Minibinder design against a Pseudomonas DUF2591 protein

The target was a DUF2591 domain-containing protein from the Pseudomonas aeruginosa group. Its binding site combined short strands bearing aromatic and polar side chains with loops rich in aspartate and glutamate.

Target sequence: MALHGSMVEVRASDLEGVALDWAVANAKTGKVLVFPEGEHFPPDGSISLNDDDFTLWLNDGEGDSEWWSPSTLWSQCGPLLDEHILSLRVAVEPKAGWEAVGGVKYSATAKDRDGCEKMAFGDTRMVATCRAVVEAELGALVSVPAELLC

The starting design was a helical minibinder of 83 residues that faced this site with helices 2, 3 and 4.

Starting sequence: MRERVRRLLEESLAEARREGTDQATIKAIAKRRFAEFLRENGLPDGERARKRQMVIVRVVASAMLGGPNERAENRFIDRASRL

The predicted pose of the binder on its target:
């Protein structure tokens, strides 16, 4: 199945897992590559989606790569937080969709390019951070490859 | 060829499970086993082989770090069998 032919719009607030990581990569680089298609070796600093197993990889330009998962790896989330996040807080969400028994939720606030603040929520600080960055950079609705959603 | 590629993947995963303590070690195992596979099957070590190497390294590493994905493994086997 071709990845370019199967894009689905998803709310940034609903992104999770590899779809969220993909959206962060898209926000960061402007284009997520599809490997093994394209150039012989992906450029240094590029992020590629492996179409054999739908995993994301940060490339070094030398034919090696590192697992890309900023929603679960502080080493990758930390720079995003440092660059984009105005506040990161423990949040209590009064909406019916947030369970009191389900534990504490987190909120992150990022500034978009127009200077407007964008707030996102997540079950972890990293998920909240990634969602806020995605919304600030790409907007409330994000196109992601359908294969990443299931 | 398909069965030989399947065996390559299965053996790579088995060794990675036994010996792979970090991402670098897991990737090294997959690289070495793919090089051996090329030699044993008389396949050239050219640009197409290097791309296949990058793919199997990623598939093995993601299985160890993110968990098994039967669909992704079968897709790799199908594509790699077309060498």
């Amino acid at each position: 199945m071709a990845l370019h032919g199967s894009m689905v719009e998803v709310r940034a607030s609903d992104l999770e897992g590899v779809a969220l990581d993909w959206a962060v990569a898209n926000a960061k680089t402007g284009k997520v590559l599809v490997f093994p298609e394209g150039e012989h070796f992906p450029p240094d600093g590029s992020i590629s989606l492996n179409d054999d197993d739908f995993t994301l990889w940060l490339n070094d330009g030398e034919g090696d790569s590192e697992w890309w998962s900023p929603s679960t790896l502080w080493s990758q989330c930390g720079p995003l937080l440092d660059e984009h996040i105005l506040s990161l807080r423990v949040a209590v969400e009064p909406k019916a969709g947030w369970e009191a028994v389900g534990g504490v939720k987190y909120s992150a606030t990022a500034k978009d390019r127009d200077g407007c603040e964008k707030m996102a929520f997540g079950d972890t600080r990293m998920v909240a951070t990634c969602r806020a960055v995605v919304e600030a950079e790409l907007g409330a609705l994000v196109s992601v490859p359908a294969e990443l959603l299931c | 060829m398909r069965e030989r590629v399947r065996r390559l993947l299965e053996e790579s995963l088995a060794e990675a499970r036994r010996e792979g303590t970090d991402q670098a070690t897991i990737k090294a195992i997959a690289k070495r086993r793919f090089a051996e596979f090329l030699r044993e099957n008389g396949l050239p070590d050219g640009e197409r082989a290097r791309k296949r190497q990058m793919v199997i390294v990623r598939v093995v590493a993601s299985a160890m770090l993110g968990g098994p994905n039967e669909r992704a493994e079968n897709r790799f086997i199908d594509r790699a069998s077309r060498l």

All structures and outcomes here came from a structural model, so they are plausible predictions that were never verified by experiment. Each candidate carried a mutation in the binder and was compared with the working design, the best one up to that point.

Candidate 1 was Arg58Lys, in helix 3. The arginine lay against the target's Phe35, Asn50 and Trp57 and hydrogen-bonded to its Ser48, Asn59 and Ser65. The mutation was predicted to be deleterious. The model could not place this binder reliably. Lysine kept the charge, but its single amino group probably could not replace the flat guanidinium, which donates hydrogen bonds in several directions.

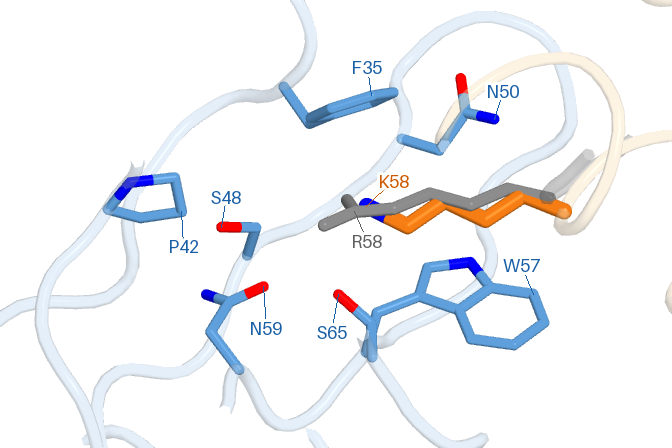
Arg58Lys near target Phe35, Trp57, Asn59 and Ser65, with the old side chain in gray, the new one in orange and target residues in blue. These views use one predicted model apiece and draw its polar contacts as dashes; the description keeps to bonds found in a majority of the models.

Candidate 2 carried Val55Met, also in helix 3, where valine rested on the target's Phe35 and Asp52. Predicted binding was essentially unchanged, and the working design stayed. Methionine kept the contact with Phe35 but not with Asp52, suggesting that either hydrophobic side chain could serve beside the aromatic ring.

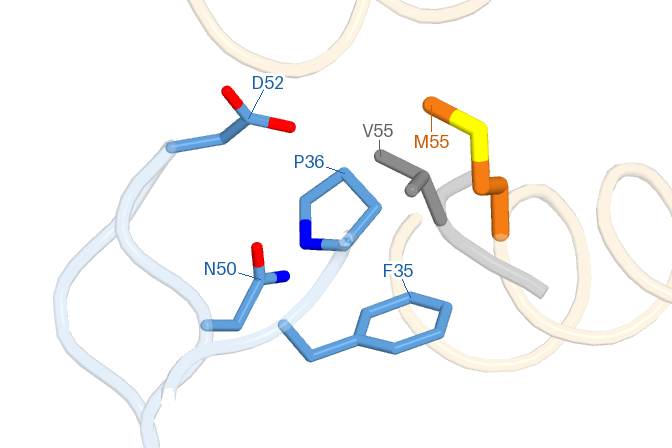
Val55Met beside target Phe35 and Asp52.

Candidate 3 introduced Ala72Leu in helix 4, at an alanine that sat against the target's Asp53. It ranked lower than the working design. No dependable binding arrangement emerged, perhaps because a bulky, nonpolar leucine crowded the acidic loop where a methyl group had fitted.

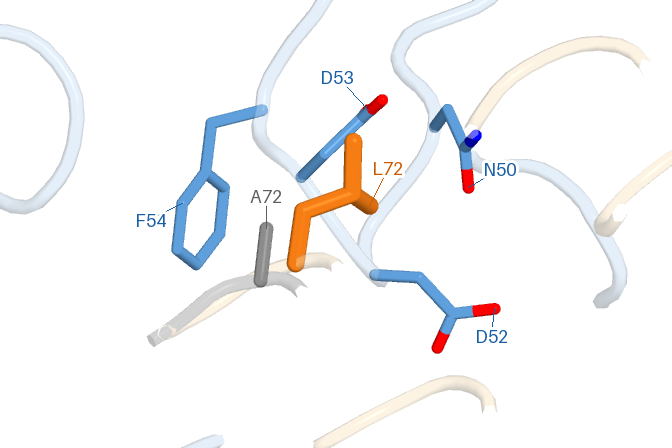
Ala72Leu, overlaid on the earlier design's pose, near target Asp52 and Asp53.

Candidate 4 was Lys31Arg, at a helix 2 lysine that only grazed the target's Asp64. Predicted affinity was higher, and this became the working design. Arginine formed a salt bridge with Asp64. Its slightly longer reach and broader charged tip probably made that pairing easier in this pose.

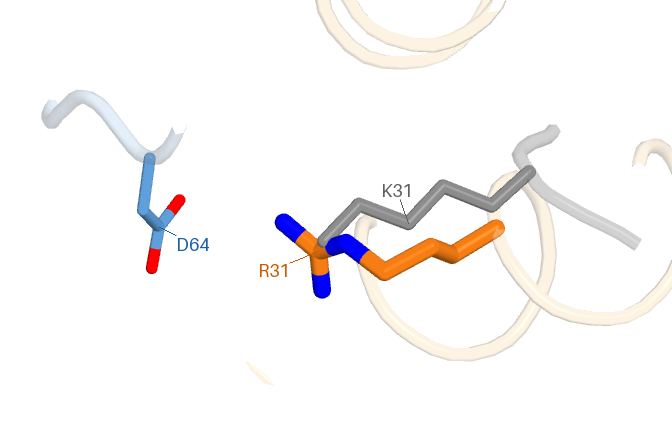
Lys31Arg and target Asp64.

Candidate 5 tested Arg50Ile in helix 3. In the working design, this arginine made only glancing contact with the target's Phe41. The candidate scored far below it and had no convincing docked structure. So faint a contact did not explain the loss, although removing a positive charge near an acidic surface may have contributed.

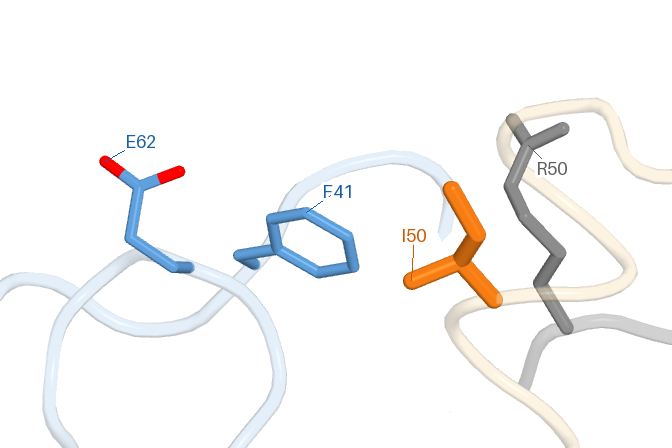
Arg50Ile near target Phe41 and Glu62.

Candidate 6, Gln23Asn, shortened a helix 2 side chain that hydrogen-bonded to the backbone of the target's Trp67. Predicted binding was reduced. Asparagine bonded to the target's Glu66 instead, and the binder shifted. Its Arg58 gained a salt bridge with target Glu37 but lost the bond to Ser48, while binder Lys51 and Ala61 lost contacts with target Pro36 and Trp57, respectively. Glutamine's extra methylene seemed necessary to reach the backbone from the original position.

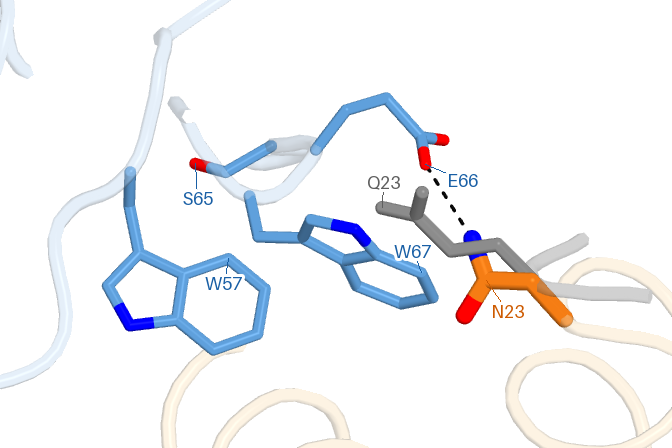
Gln23Asn beside target Glu66 and Trp67.

Candidate 7 carried Leu65Arg in helix 3, where leucine leaned on the target's Trp67. It ranked lower. Arginine still lay against that ring, and binder Gln23 now did too, but helix 4 lost the contact of Ala72 with target Asp53 and the bond from Arg75 to the backbone of target Asp51. A compact hydrophobic group apparently suited the tryptophan better than a long, charged one.

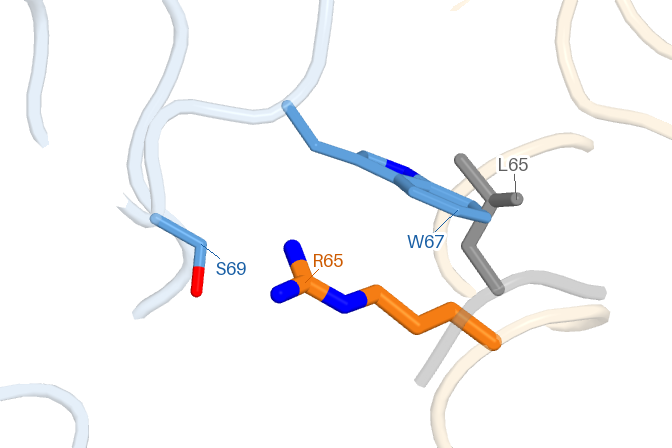
Leu65Arg beside target Trp67.

Candidate 8 was Arg58His. The arginine still lay against the target's Phe35 and Trp57 and bonded to its Ser48, Asn59 and Ser65. Predicted affinity was lower, and the model found no reliable placement. Histidine is flat and can donate hydrogen bonds, but it is shorter and mostly uncharged, so it probably could not span those partners.

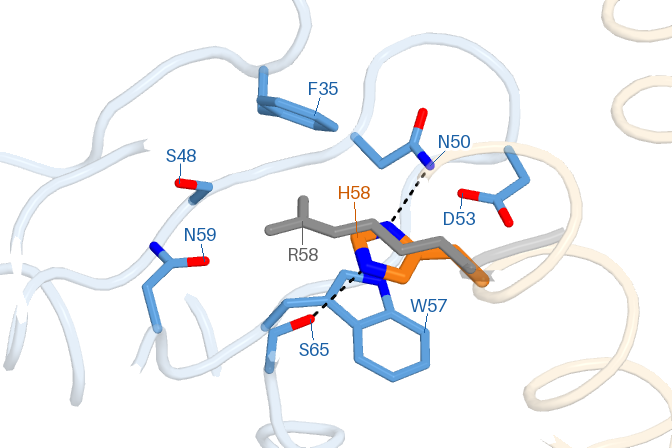
Arg58His among target Phe35, Ser48, Trp57, Asn59 and Ser65.

Candidate 9 introduced Ser62Gly in helix 3. Serine had hydrogen-bonded to the target's Asp53 and pressed against its Trp67. The mutation was predicted to be strongly beneficial and joined Lys31Arg in the working design. Glycine merely brushed the target's Trp57 and Trp67, and binder Arg71 replaced Arg75 in bonding to the backbone of target Asp51. Removing the side chain may have let the helix settle more comfortably against the tryptophans, outweighing the lost serine bond.

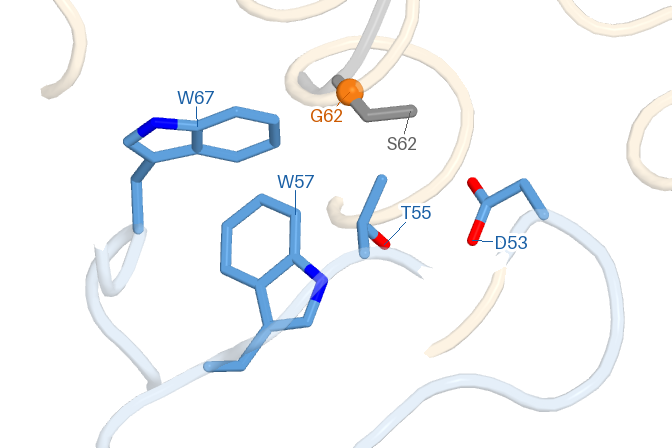
Ser62Gly near target Asp53, Trp57 and Trp67.

Candidate 10 was Arg75Met in helix 4, at an arginine that lay along the target's Asp52 and formed a salt bridge with it. This candidate ranked much lower, with no trustworthy model of the complex. Methionine offered a long, flexible chain without a charge, which pointed to the salt bridge as the likely missing piece.

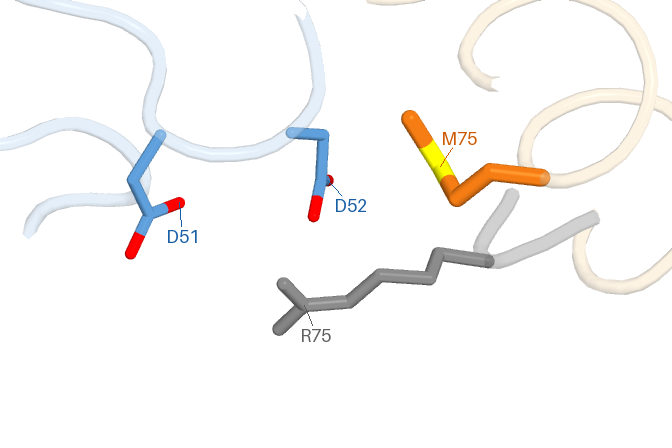
Arg75Met near target Asp51 and Asp52.

Candidate 11, Arg75Ile, replaced the same partner of the target's Asp52. It scored below the working design. Isoleucine still touched Asp52 but could form no salt bridge. Both substitutions thus suggested a preference for positive charge here, though the contacts did not show why isoleucine cost less than methionine.

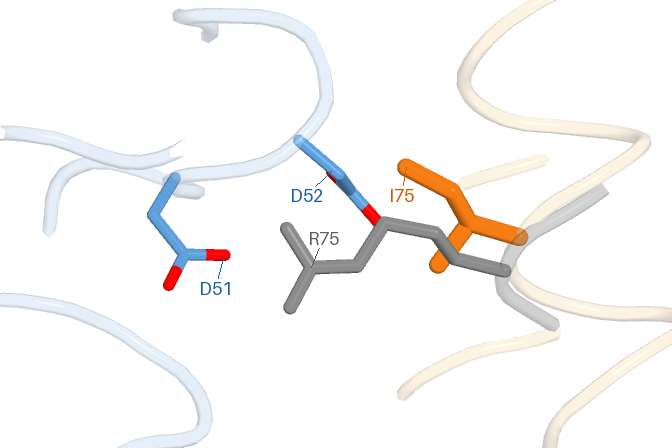
Arg75Ile near target Asp51 and Asp52.

Candidate 12 carried Ala61Gln in helix 3, where alanine sat against the target's Trp57. Predicted binding was sharply reduced, and the binder's position became uncertain. The helix probably passed too close to the indole ring to accommodate a longer, polar side chain.

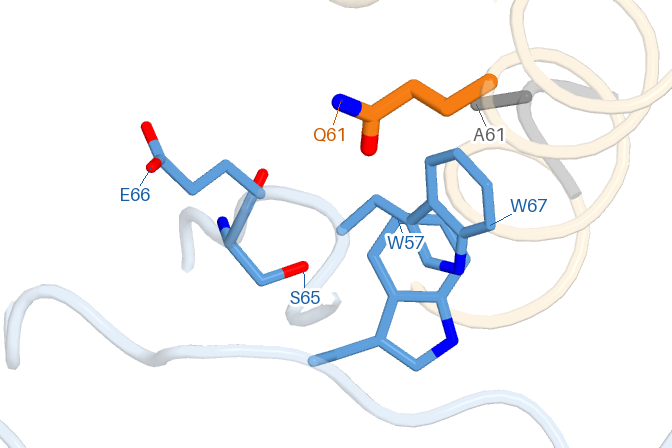
Ala61Gln near target Trp57 and Trp67.

Candidate 13 tested Gly62Tyr, at the glycine that lightly touched the target's Trp57 and Trp67. Predicted affinity was far lower. The model settled on no credible complex. Aromatic rings can pack well together, but the order of glycine, then serine, then tyrosine suggested that there was little room for any side chain here.

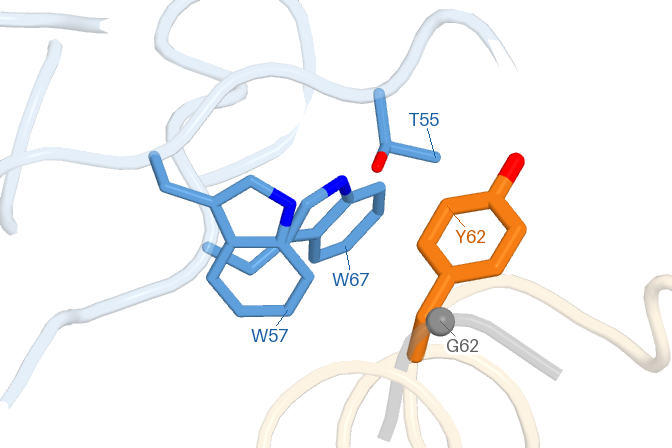
Gly62Tyr near target Thr55, Trp57 and Trp67.

Candidate 14 revisited Arg58Lys, now alongside Lys31Arg + Ser62Gly. The arginine rested on the target's Phe35 and Trp57 and hydrogen-bonded to its Ser48, Asn50, Asn59 and Ser65. The mutation was predicted to be strongly deleterious. Again the binder could not be placed with confidence, implying that charge alone could not sustain this polar network.

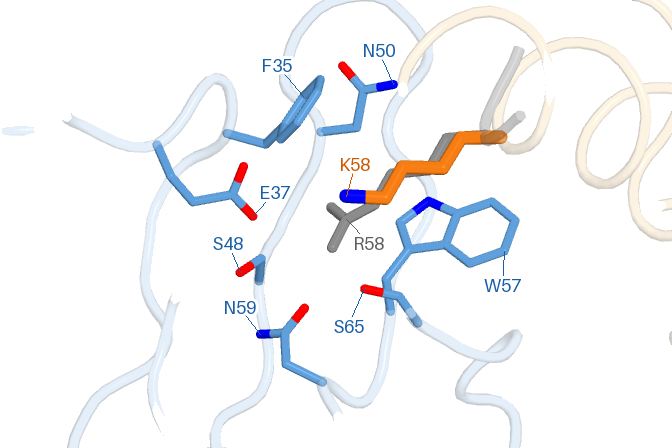
Arg58Lys among target Phe35, Ser48, Asn50, Trp57, Asn59 and Ser65.

Candidate 15 was Lys51Phe in helix 3. Lysine had lain against the target's Phe35 and Pro36 and hydrogen-bonded to the backbone of its Gly38. The candidate scored far above the working design and replaced it. Phenylalanine itself made no lasting contact with the target, but the binder moved. Binder Lys27 gained packing and a backbone hydrogen bond with target Asp64, and Ala49 met target Phe41. Binder Met54 left target Pro42 and Gly63, and Val55 left Phe35. The benefit therefore seemed indirect, perhaps arising because the loss of the lysine's contacts favored a better seating of helix 3.

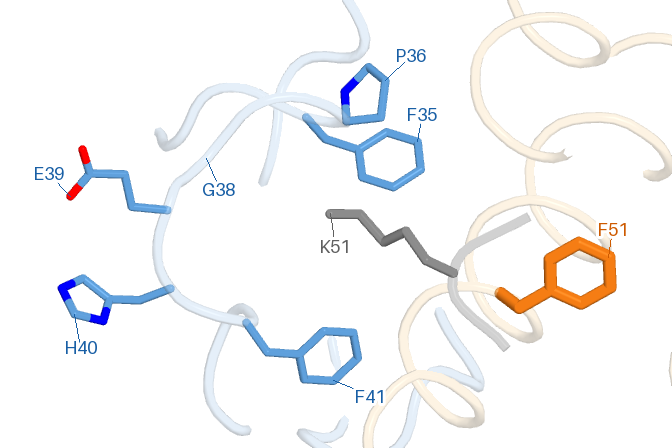
Lys51Phe near target Phe35, Pro36 and Gly38.

Candidate 16 introduced Arg52Thr in helix 3. In the new pose, this arginine bonded to the backbone of the target's Glu62 and rested on its Gly63. The candidate ranked far lower. Threonine made no persistent target contact. Binder Lys27 and Gln53 also lost backbone bonds to target Asp64 and Gly63, respectively, and Arg50 left target Phe41. The long arginine had probably helped hold this loop against the binder.

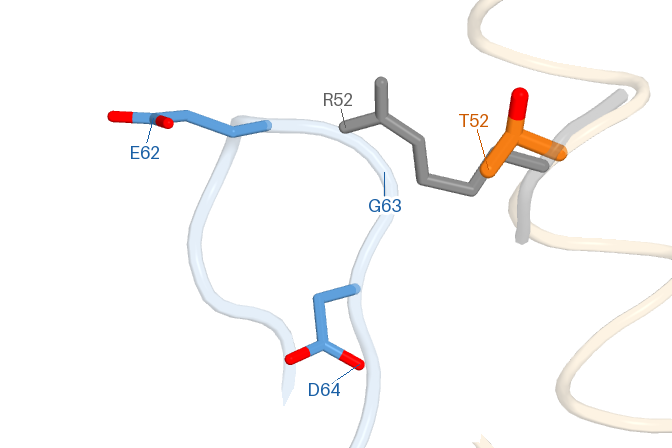
Arg52Thr near target Glu62, Gly63 and Asp64.

Candidate 17, Arg31Val, changed the helix 2 arginine that formed a salt bridge with the target's Asp64. It was predicted to be neutral, so the arginine was kept. Valine scarcely reached Asp64, while binder Val57 gained a contact with target Asn50. The bridge appeared dispensable by this stage, possibly because binder Lys27 now engaged Asp64 more fully.

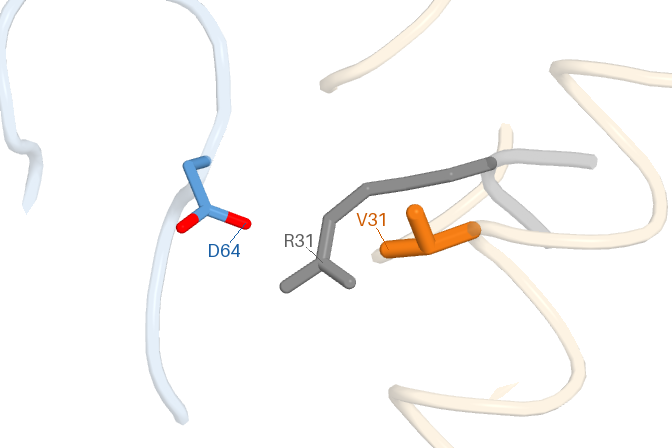
Arg31Val and target Asp64.

Candidate 18 carried Val57Phe in helix 3, where valine nestled against the target's Phe35 and Trp57. Predicted binding was greatly reduced. Phenylalanine kept those contacts and reached target Asn50 and Ser65, and binder Arg79 gained a salt bridge with target Asp51. However, binder Lys27 lost its packing and backbone bond with target Asp64, and Arg50 left target Phe41. The larger ring probably wedged the surfaces apart elsewhere.

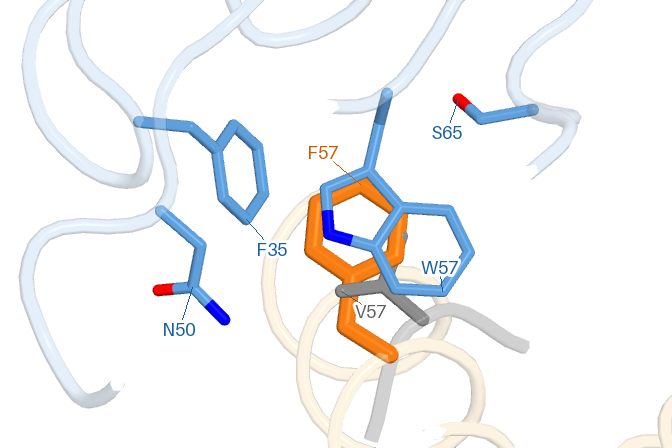
Val57Phe among target Phe35, Asn50, Trp57 and Ser65.

The best design was candidate 15, carrying Lys31Arg + Lys51Phe + Ser62Gly. It ranked far higher than the starting design, and its interface was modelled with confidence.

Final sequence: MRERVRRLLEESLAEARREGTDQATIKAIARRRFAEFLRENGLPDGERARFRQMVIVRVVAGAMLGGPNERAENRFIDRASRL

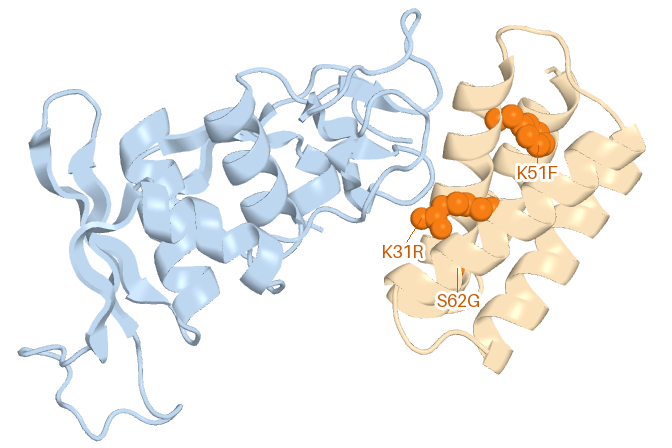
The final complex, with the target in pale blue, the binder in pale orange and side chains that differ from the start as orange spheres.

Overall, the predictions favored modest hydrophobic side chains over the target's aromatic patch. Binder Met54 and Val57 covered target Phe35, while Val57, Val60, Met64 and Leu65 shared target Trp57 and Trp67. Binder position 62 did best as glycine, and added bulk at 57, 61, 62 or 72 was disfavored, as was arginine at 65.

Around that patch, the predictions favored long polar and basic side chains. Binder Gln23 reached the backbone of target Trp67, Lys27 and Arg52 held the loop from target Glu62 to Ser65, and Arg50 bonded to the backbone of target Pro36 and Gly38. Binder Arg75 and Arg79 paired with target Asp52. Shorter or nonpolar replacements at 23, 50, 52 and 75 were disfavored, whereas position 31 ultimately tolerated valine.

Some preferences were tied to the pose in which they were tested. Neither lysine nor histidine could replace binder Arg58 while it bonded to target Asn59 and Ser65, but in the final pose Gln53 made those bonds and Arg58 paired with target Asp53. The model favored that arrangement, reached with phenylalanine at binder position 51, with those polar partners still satisfied and no oversized side chain between helix 3 and the target.